Researcher: The target is a NIPSNAP domain-containing protein from an Acidimicrobiia bacterium.

Target sequence: MQYIMRYALKDGVASDFRDWVQKNGQEMGDHAADGWSYLGTYFTVMGFGTFEVETRWEVENYSTFEAGFGDDTFQRLFGEWNDFINPNLPGETYLMKSAGDVAIME

Starting nanobody, numbered sequentially: QVQLVESGGGLVQAGGSLRLSCAASGSTSSIFEMGWYRQAPGKERELVAAIKIRDGNTYYADSVKGRFTISRDNAKNTVYLQMNSLKPEDTAVYYCAAKLFFSVVLYWGQGTQVTVSS

This is the structural model for those sequences.
């Protein structure tokens, strides 16, 4: 499954955020819960939505949302990442499966 | 999902104090930050105070620094807002909010009215 976060940054922090992602994004991902793989963080190049940033994760199954997030490095880096987000414009999240993998019950 | 329930609002005279509480239930192990927002009539909702759950680091809006204190009970999924030296301009609906790990959305309580009379 793919977990997608879309969000807006605070005014004037885009360069600092890019630098932060380049330095820390993979490390934050490496310390995430088991079954979570960081796929990357992307700026919007073309679009008219409110949100200018997207972060994507591969997730083994939905039960990993309840896994403990006790890793000290992850908590610190996730907190730093969150501090770039505009608090007045909370983002959107999506959990998606491939359409070919969905079990349809009758 | 988490549910947030506020309490402790009411009518108070200027210079007085109130203590707001926010109890979280549901998938609370995913909460990394809780806080209080307020919205006065005709105004946008504004962040008042926040606390990170694991390390206890706090944030305060400039308008409330030195008067309001956010705290939490480690044994409960509850945060408190102690509001001292209240002013008429503190009159608003106060909302509890939670941020969860791997989330960019806020979870909101129902709001509790705080009215400060002169």

Modeller: Every structure and binding outcome here is predicted, and none is measured.

Researcher: What does S29→R do in the binder's CDR1, where the serine grazes target E66?

Modeller: Computed binding is essentially unchanged. Arginine only brushes target E66 and F69, forming no salt bridge.

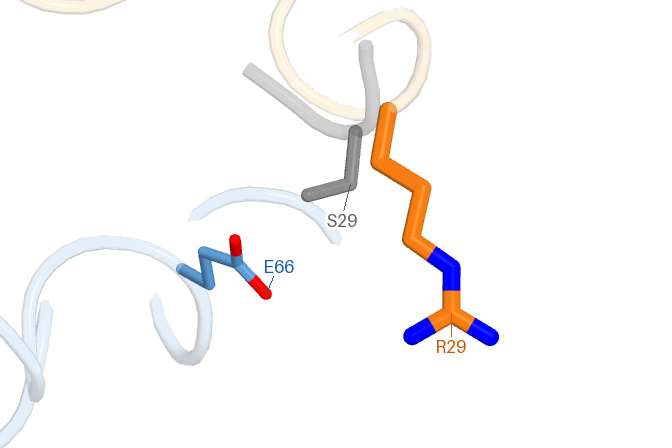
S29→R beside target E66, with the old side chain gray, the new one orange and target residues blue. Throughout, dashed lines are the polar contacts of just the one model drawn; the text counts only contacts that most of the models share.

Researcher: And F32→N, also in CDR1? The phenylalanine rests against F78 and N82 on a target helix.

Modeller: It is predicted to bind worse, with no reliable placement on the target. A small amide probably cannot replace the ring's broad nonpolar contact.

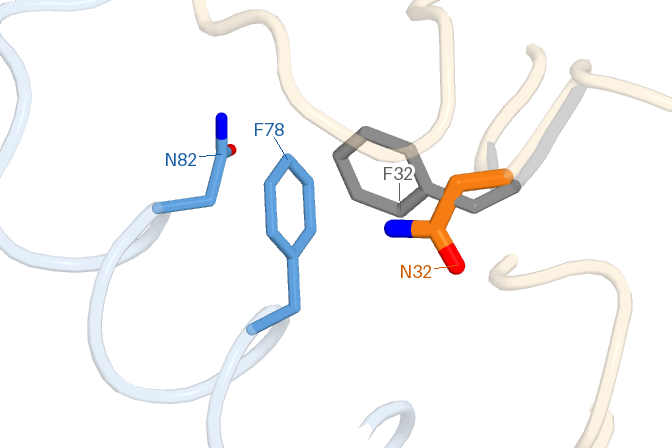
F32→N laid onto the template's pose, with target F78 and N82.

Researcher: What about F32→S/R54→Y, which changes that ring and the CDR2 arginine lying against target Q75?

Modeller: The calculation disfavors the pair and leaves its pose uncertain. Losing the ring is a plausible cause, but this mutant cannot separate the two substitutions.

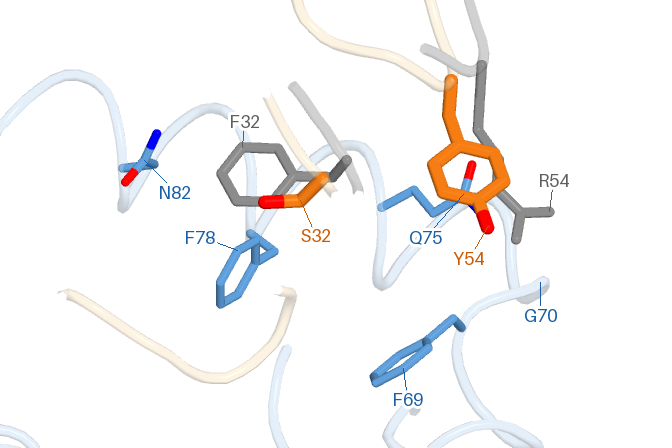
F32→S/R54→Y with target F69, Q75, F78 and N82.

Researcher: Next is F102→M in CDR3. The phenylalanine sits among target Y3, W36, W57, F69 and F74, with a backbone hydrogen bond to Y3.

Modeller: Computed binding goes up, and this becomes the template. Methionine keeps those contacts, while the binder's framework joins in: Y37 hydrogen-bonds to the backbone of target P87, and L47 touches P87 and makes a backbone hydrogen bond to target N88. A flexible side chain may fit the aromatic pocket more easily, letting the nanobody settle closer.

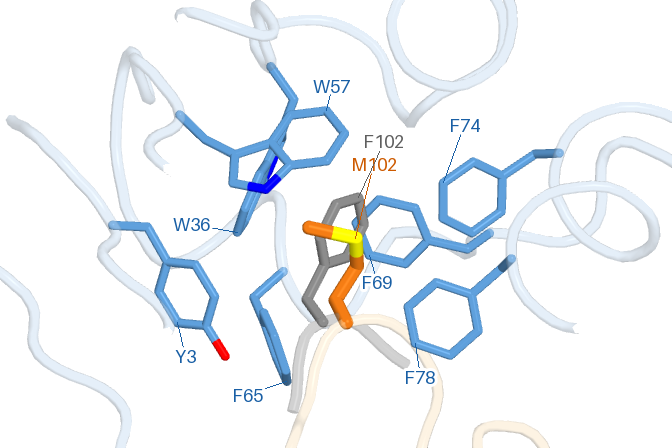
F102→M among target Y3, W36, W57, F69 and F74.

Researcher: How does S30→H fare? In this template, that CDR1 serine has no consistent partner.

Modeller: The prediction is about level, so the serine stays. Histidine reaches target E66 and G68 and hydrogen-bonds to the G68 backbone, but these new contacts bring no evident benefit.

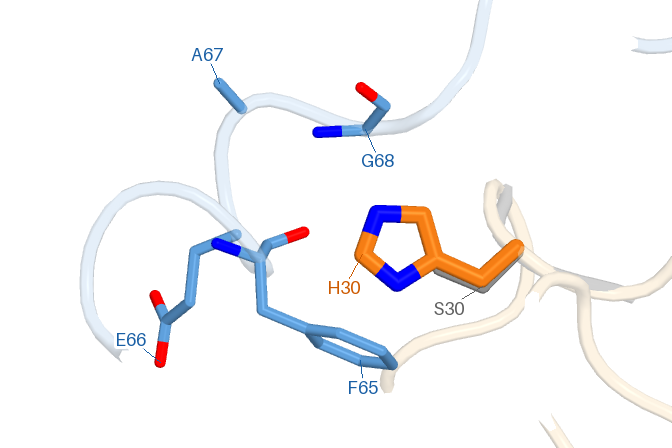
S30→H near target E66 and G68.

Researcher: Consider F32→I/M102→F, replacing the ring beside target F78 and N82 and the methionine in the aromatic pocket.

Modeller: That falls far behind in the prediction, without a dependable pose. It reverses a favorable substitution and removes the CDR1 ring, so both changes may contribute.

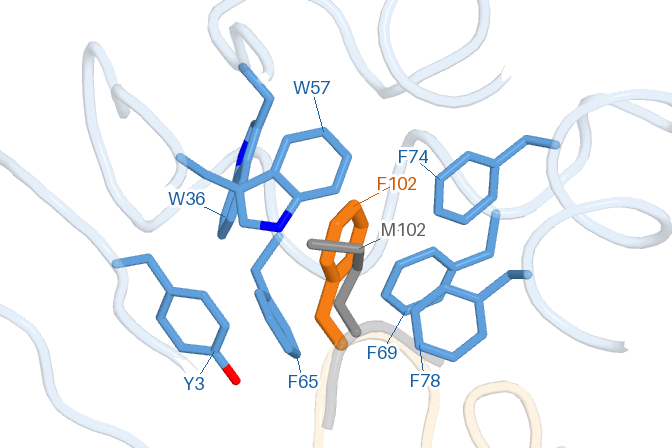
The M102→F substitution among target Y3, W36, W57, F69 and F74.

Researcher: What about T28→I, at a CDR1 position with no regular target contact?

Modeller: Predicted binding holds steady. Isoleucine finds no lasting partner either, which probably explains the indifference.

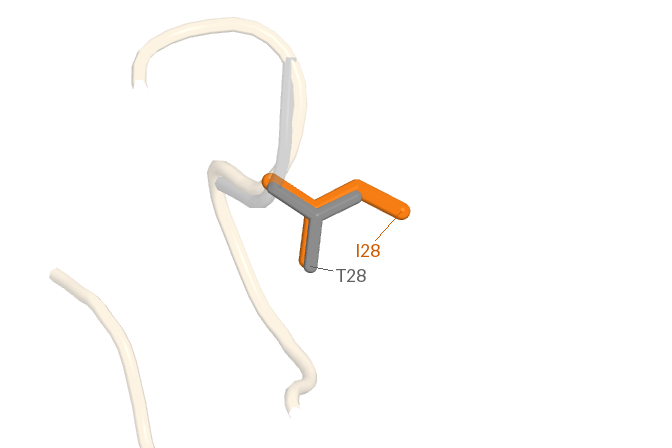
T28→I, with no target residue close enough to draw.

Researcher: And F32→D, putting an acid where the ring meets target F78 and N82?

Modeller: The calculation strongly disfavors it, and no convincing pose emerges. Aspartate offers little nonpolar surface, and its charge would probably be costly to bury against target F78.

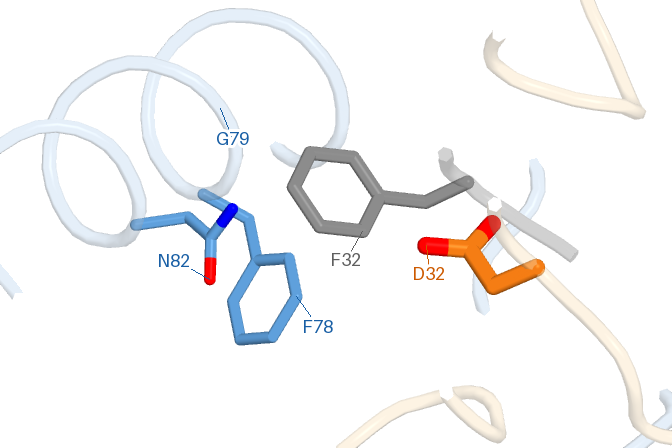
F32→D with target F78, G79 and N82.

Researcher: What happens with F101→M? This CDR3 ring lies against target F69, F74, Q75 and F78.

Modeller: It ties with the template in the prediction, so phenylalanine remains. Methionine touches the same residues, suggesting that this patch needs hydrophobic bulk but not necessarily a ring.

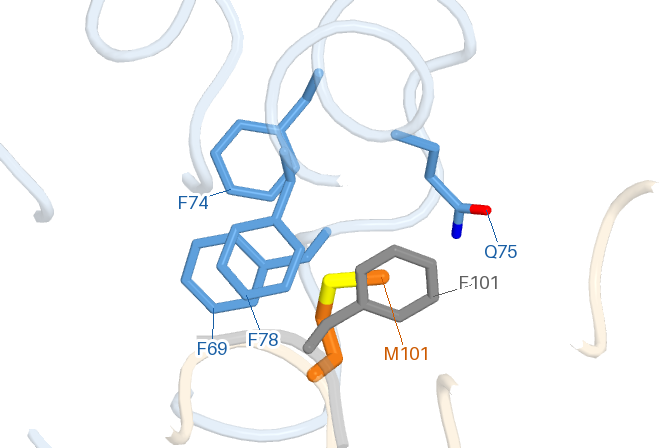
F101→M against target F69, F74, Q75 and F78.

Researcher: In CDR2, how about K52→R? The lysine forms a salt bridge with target D83 and a hydrogen bond to the backbone of target G79.

Modeller: The mutant is predicted to bind better and becomes the template. Arginine preserves both interactions and also presses against G79. Its flat guanidinium group may lie well over the helix where glycine leaves room.

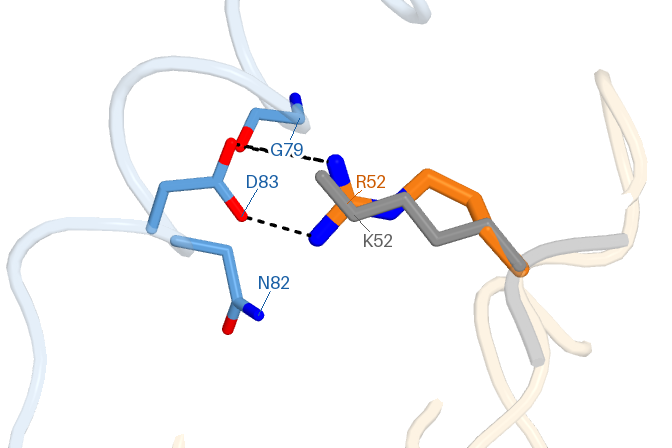
K52→R with target G79, N82 and D83.

Researcher: What of R54→Y alone? Here the arginine only skims target D72, Q75 and R76.

Modeller: Computed binding hardly moves, and it is not retained. Tyrosine lies against target Q75 and hydrogen-bonds to its backbone, and binder M102 gains target F78. However, M102 loses target F65, and binder S27 loses its hydrogen bond to target E66, so the changes may cancel.

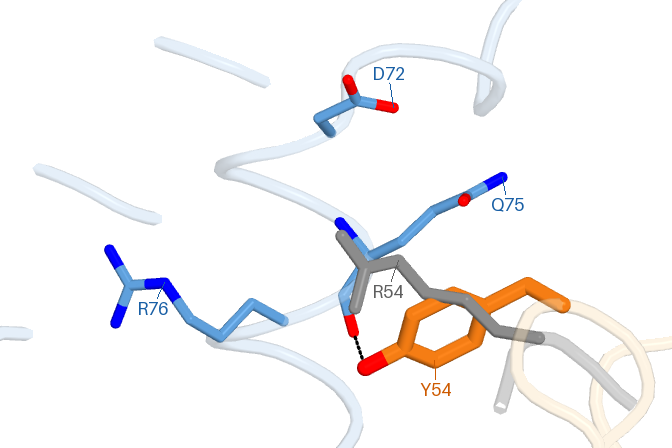
R54→Y near target D72, Q75 and R76.

Researcher: How does F32→I/M102→F fare with R52 present? F32 now covers target F78, G79 and N82, while M102 bonds to Y3 and touches W36, W57, F65, F69 and F74 of the target.

Modeller: It is again predicted to bind much worse, with no trustworthy pose. The arginine evidently cannot compensate for the pair.

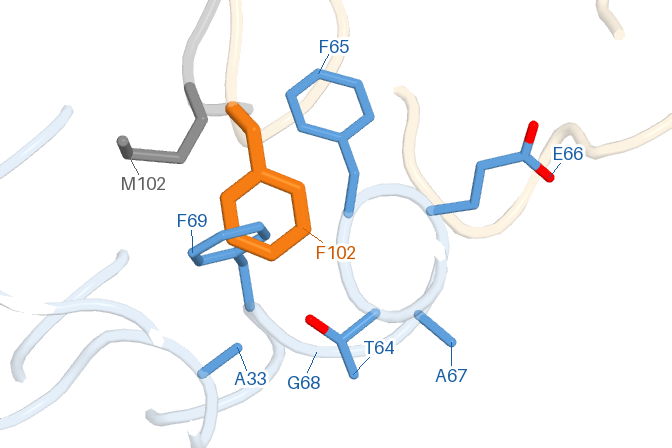
The M102→F substitution laid onto the template's pose, near target F65, E66 and F69.

Researcher: Next is R54→E/S103→L. The arginine grazes target D72, Q75 and R76, and the CDR3 serine grazes target Y3, M5, F65, F78 and W81.

Modeller: Computed binding goes down. Glutamate meets target Q75, leucine meets target F65 and binder M102 gains target F78, but binder F101 loses target F74. Leucine might displace the loop, or glutamate might sit poorly near the acidic target D72; neither is isolated.

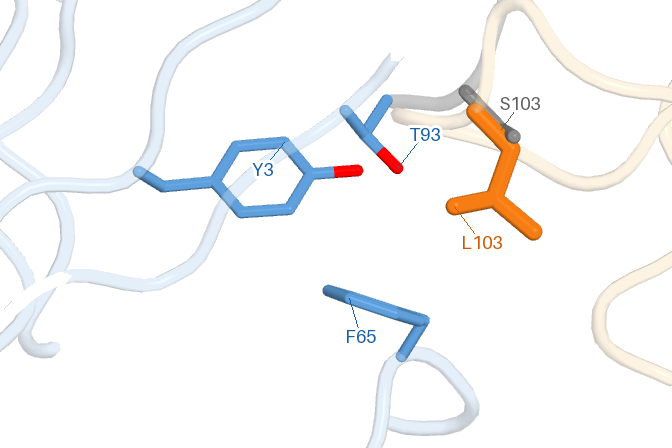
The S103→L substitution with target Y3, F65 and T93.

Researcher: And R54→Y/F101→W? That changes the same loosely engaged arginine and the ring against target F69, F74, Q75 and F78.

Modeller: This comes out ahead in the prediction, and both substitutions enter the template. Tryptophan keeps the ring's partners, and tyrosine again contacts target Q75 and bonds to its backbone. Binder M102 trades target F65 for F78, while binder S27 and S30 lose hydrogen bonds to target E66. Since R54→Y alone was neutral, the larger indole probably helps by filling the patch, though it may need the tyrosine alongside.

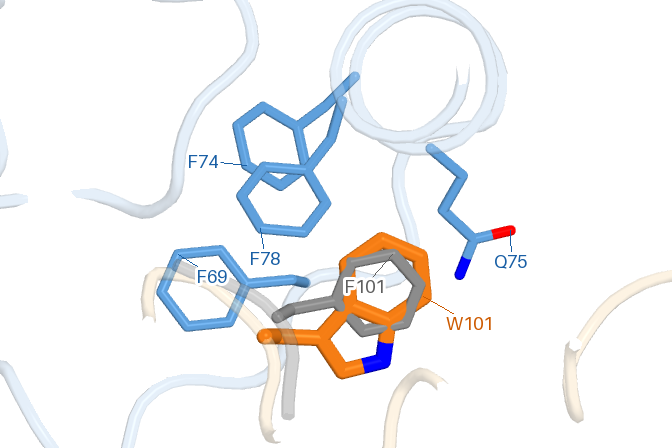
The F101→W substitution against target F69, F74, Q75 and F78.

Researcher: What does F32→I do by itself, replacing the ring over target F78, G79 and N82?

Modeller: Computed binding drops sharply. Isoleucine retains only F78; binder R52 also loses its packing against target G79, and binder Y37 its packing against target P87. Hydrophobicity alone seems insufficient. With asparagine and aspartate also disfavored, the ring's size and flat shape probably matter.

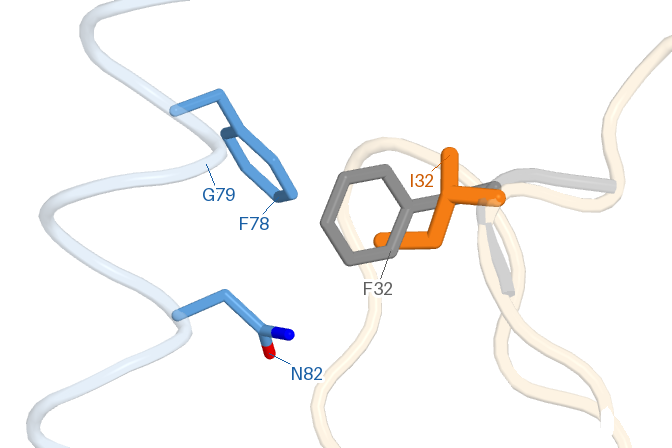
F32→I with target F78, G79 and N82.

Researcher: What about V105→L/L106→I in CDR3? The valine touches target E92, and the leucine target P90.

Modeller: The calculation shows no real preference, so the template stands. Each position keeps its partner, as might be expected from such similar aliphatic side chains.

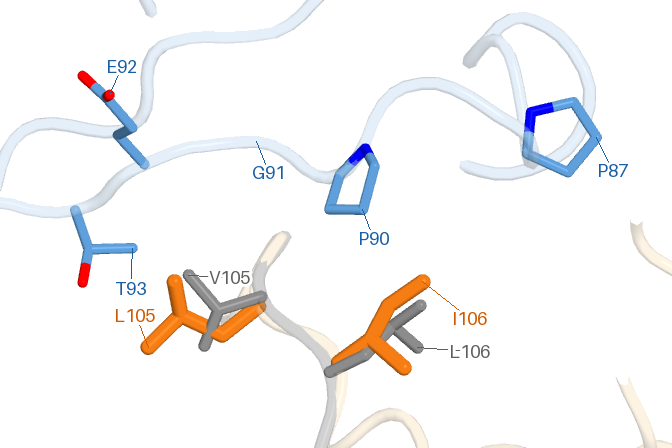
V105→L/L106→I near target P90, G91 and E92.

Researcher: And L106→P, at that contact with target P90?

Modeller: Predicted binding stays about the same, and leucine is kept. Proline makes only glancing contact with P90, suggesting that this interaction contributes little.

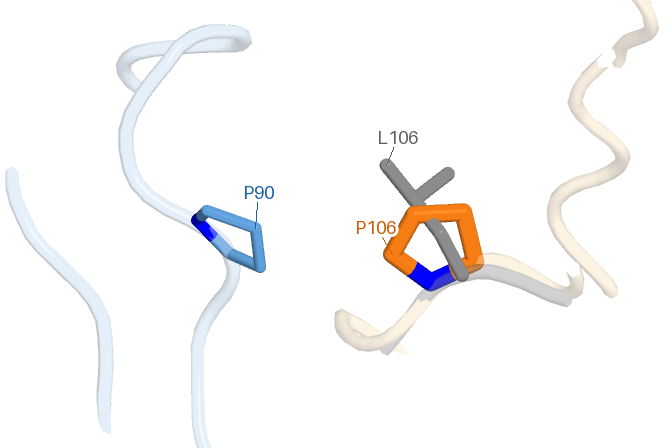
L106→P beside target P90.

Researcher: Which design is best overall, and what does this target want from a binder?

Modeller: The best carries K52→R/R54→Y/F101→W/F102→M. It is predicted to bind far better than the start, with moderate confidence in the modelled interface.

Final sequence: QVQLVESGGGLVQAGGSLRLSCAASGSTSSIFEMGWYRQAPGKERELVAAIRIYDGNTYYADSVKGRFTISRDNAKNTVYLQMNSLKPEDTAVYYCAAKLWMSVVLYWGQGTQVTVSS

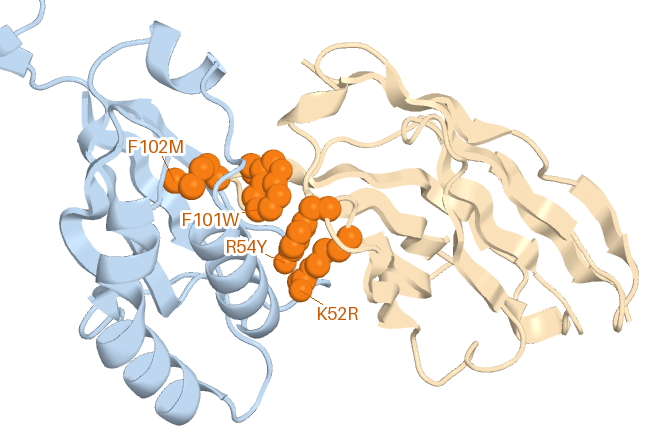
The final complex, with the target pale blue, the binder pale orange and side chains differing from the start as orange spheres.

Modeller: The predictions favor hydrophobic side chains fitted to the target's aromatic surface. Binder position 32 prefers to keep phenylalanine over target F78, G79 and N82. Position 102 prefers flexible methionine to phenylalanine in the pocket lined by target W36, W57, F69 and F74. Position 101 suits a bulky hydrophobe, doing best as tryptophan paired with Y54 on target Q75. At 52, arginine is favored for pairing with target D83 while covering G79.

Other modelled contacts were never varied: binder K99 bonds to target N82, V104 nestles against target M5, Y7, W81, G91 and E92, and framework Y37 and L47 hold the target's P87–N88 loop.

The predictions argue against small, polar or branched replacements for F32 and against the R54→E/S103→L pair. The substitutions tried at binder positions 28–30, 105 and 106 make little computed difference, even when they add contacts.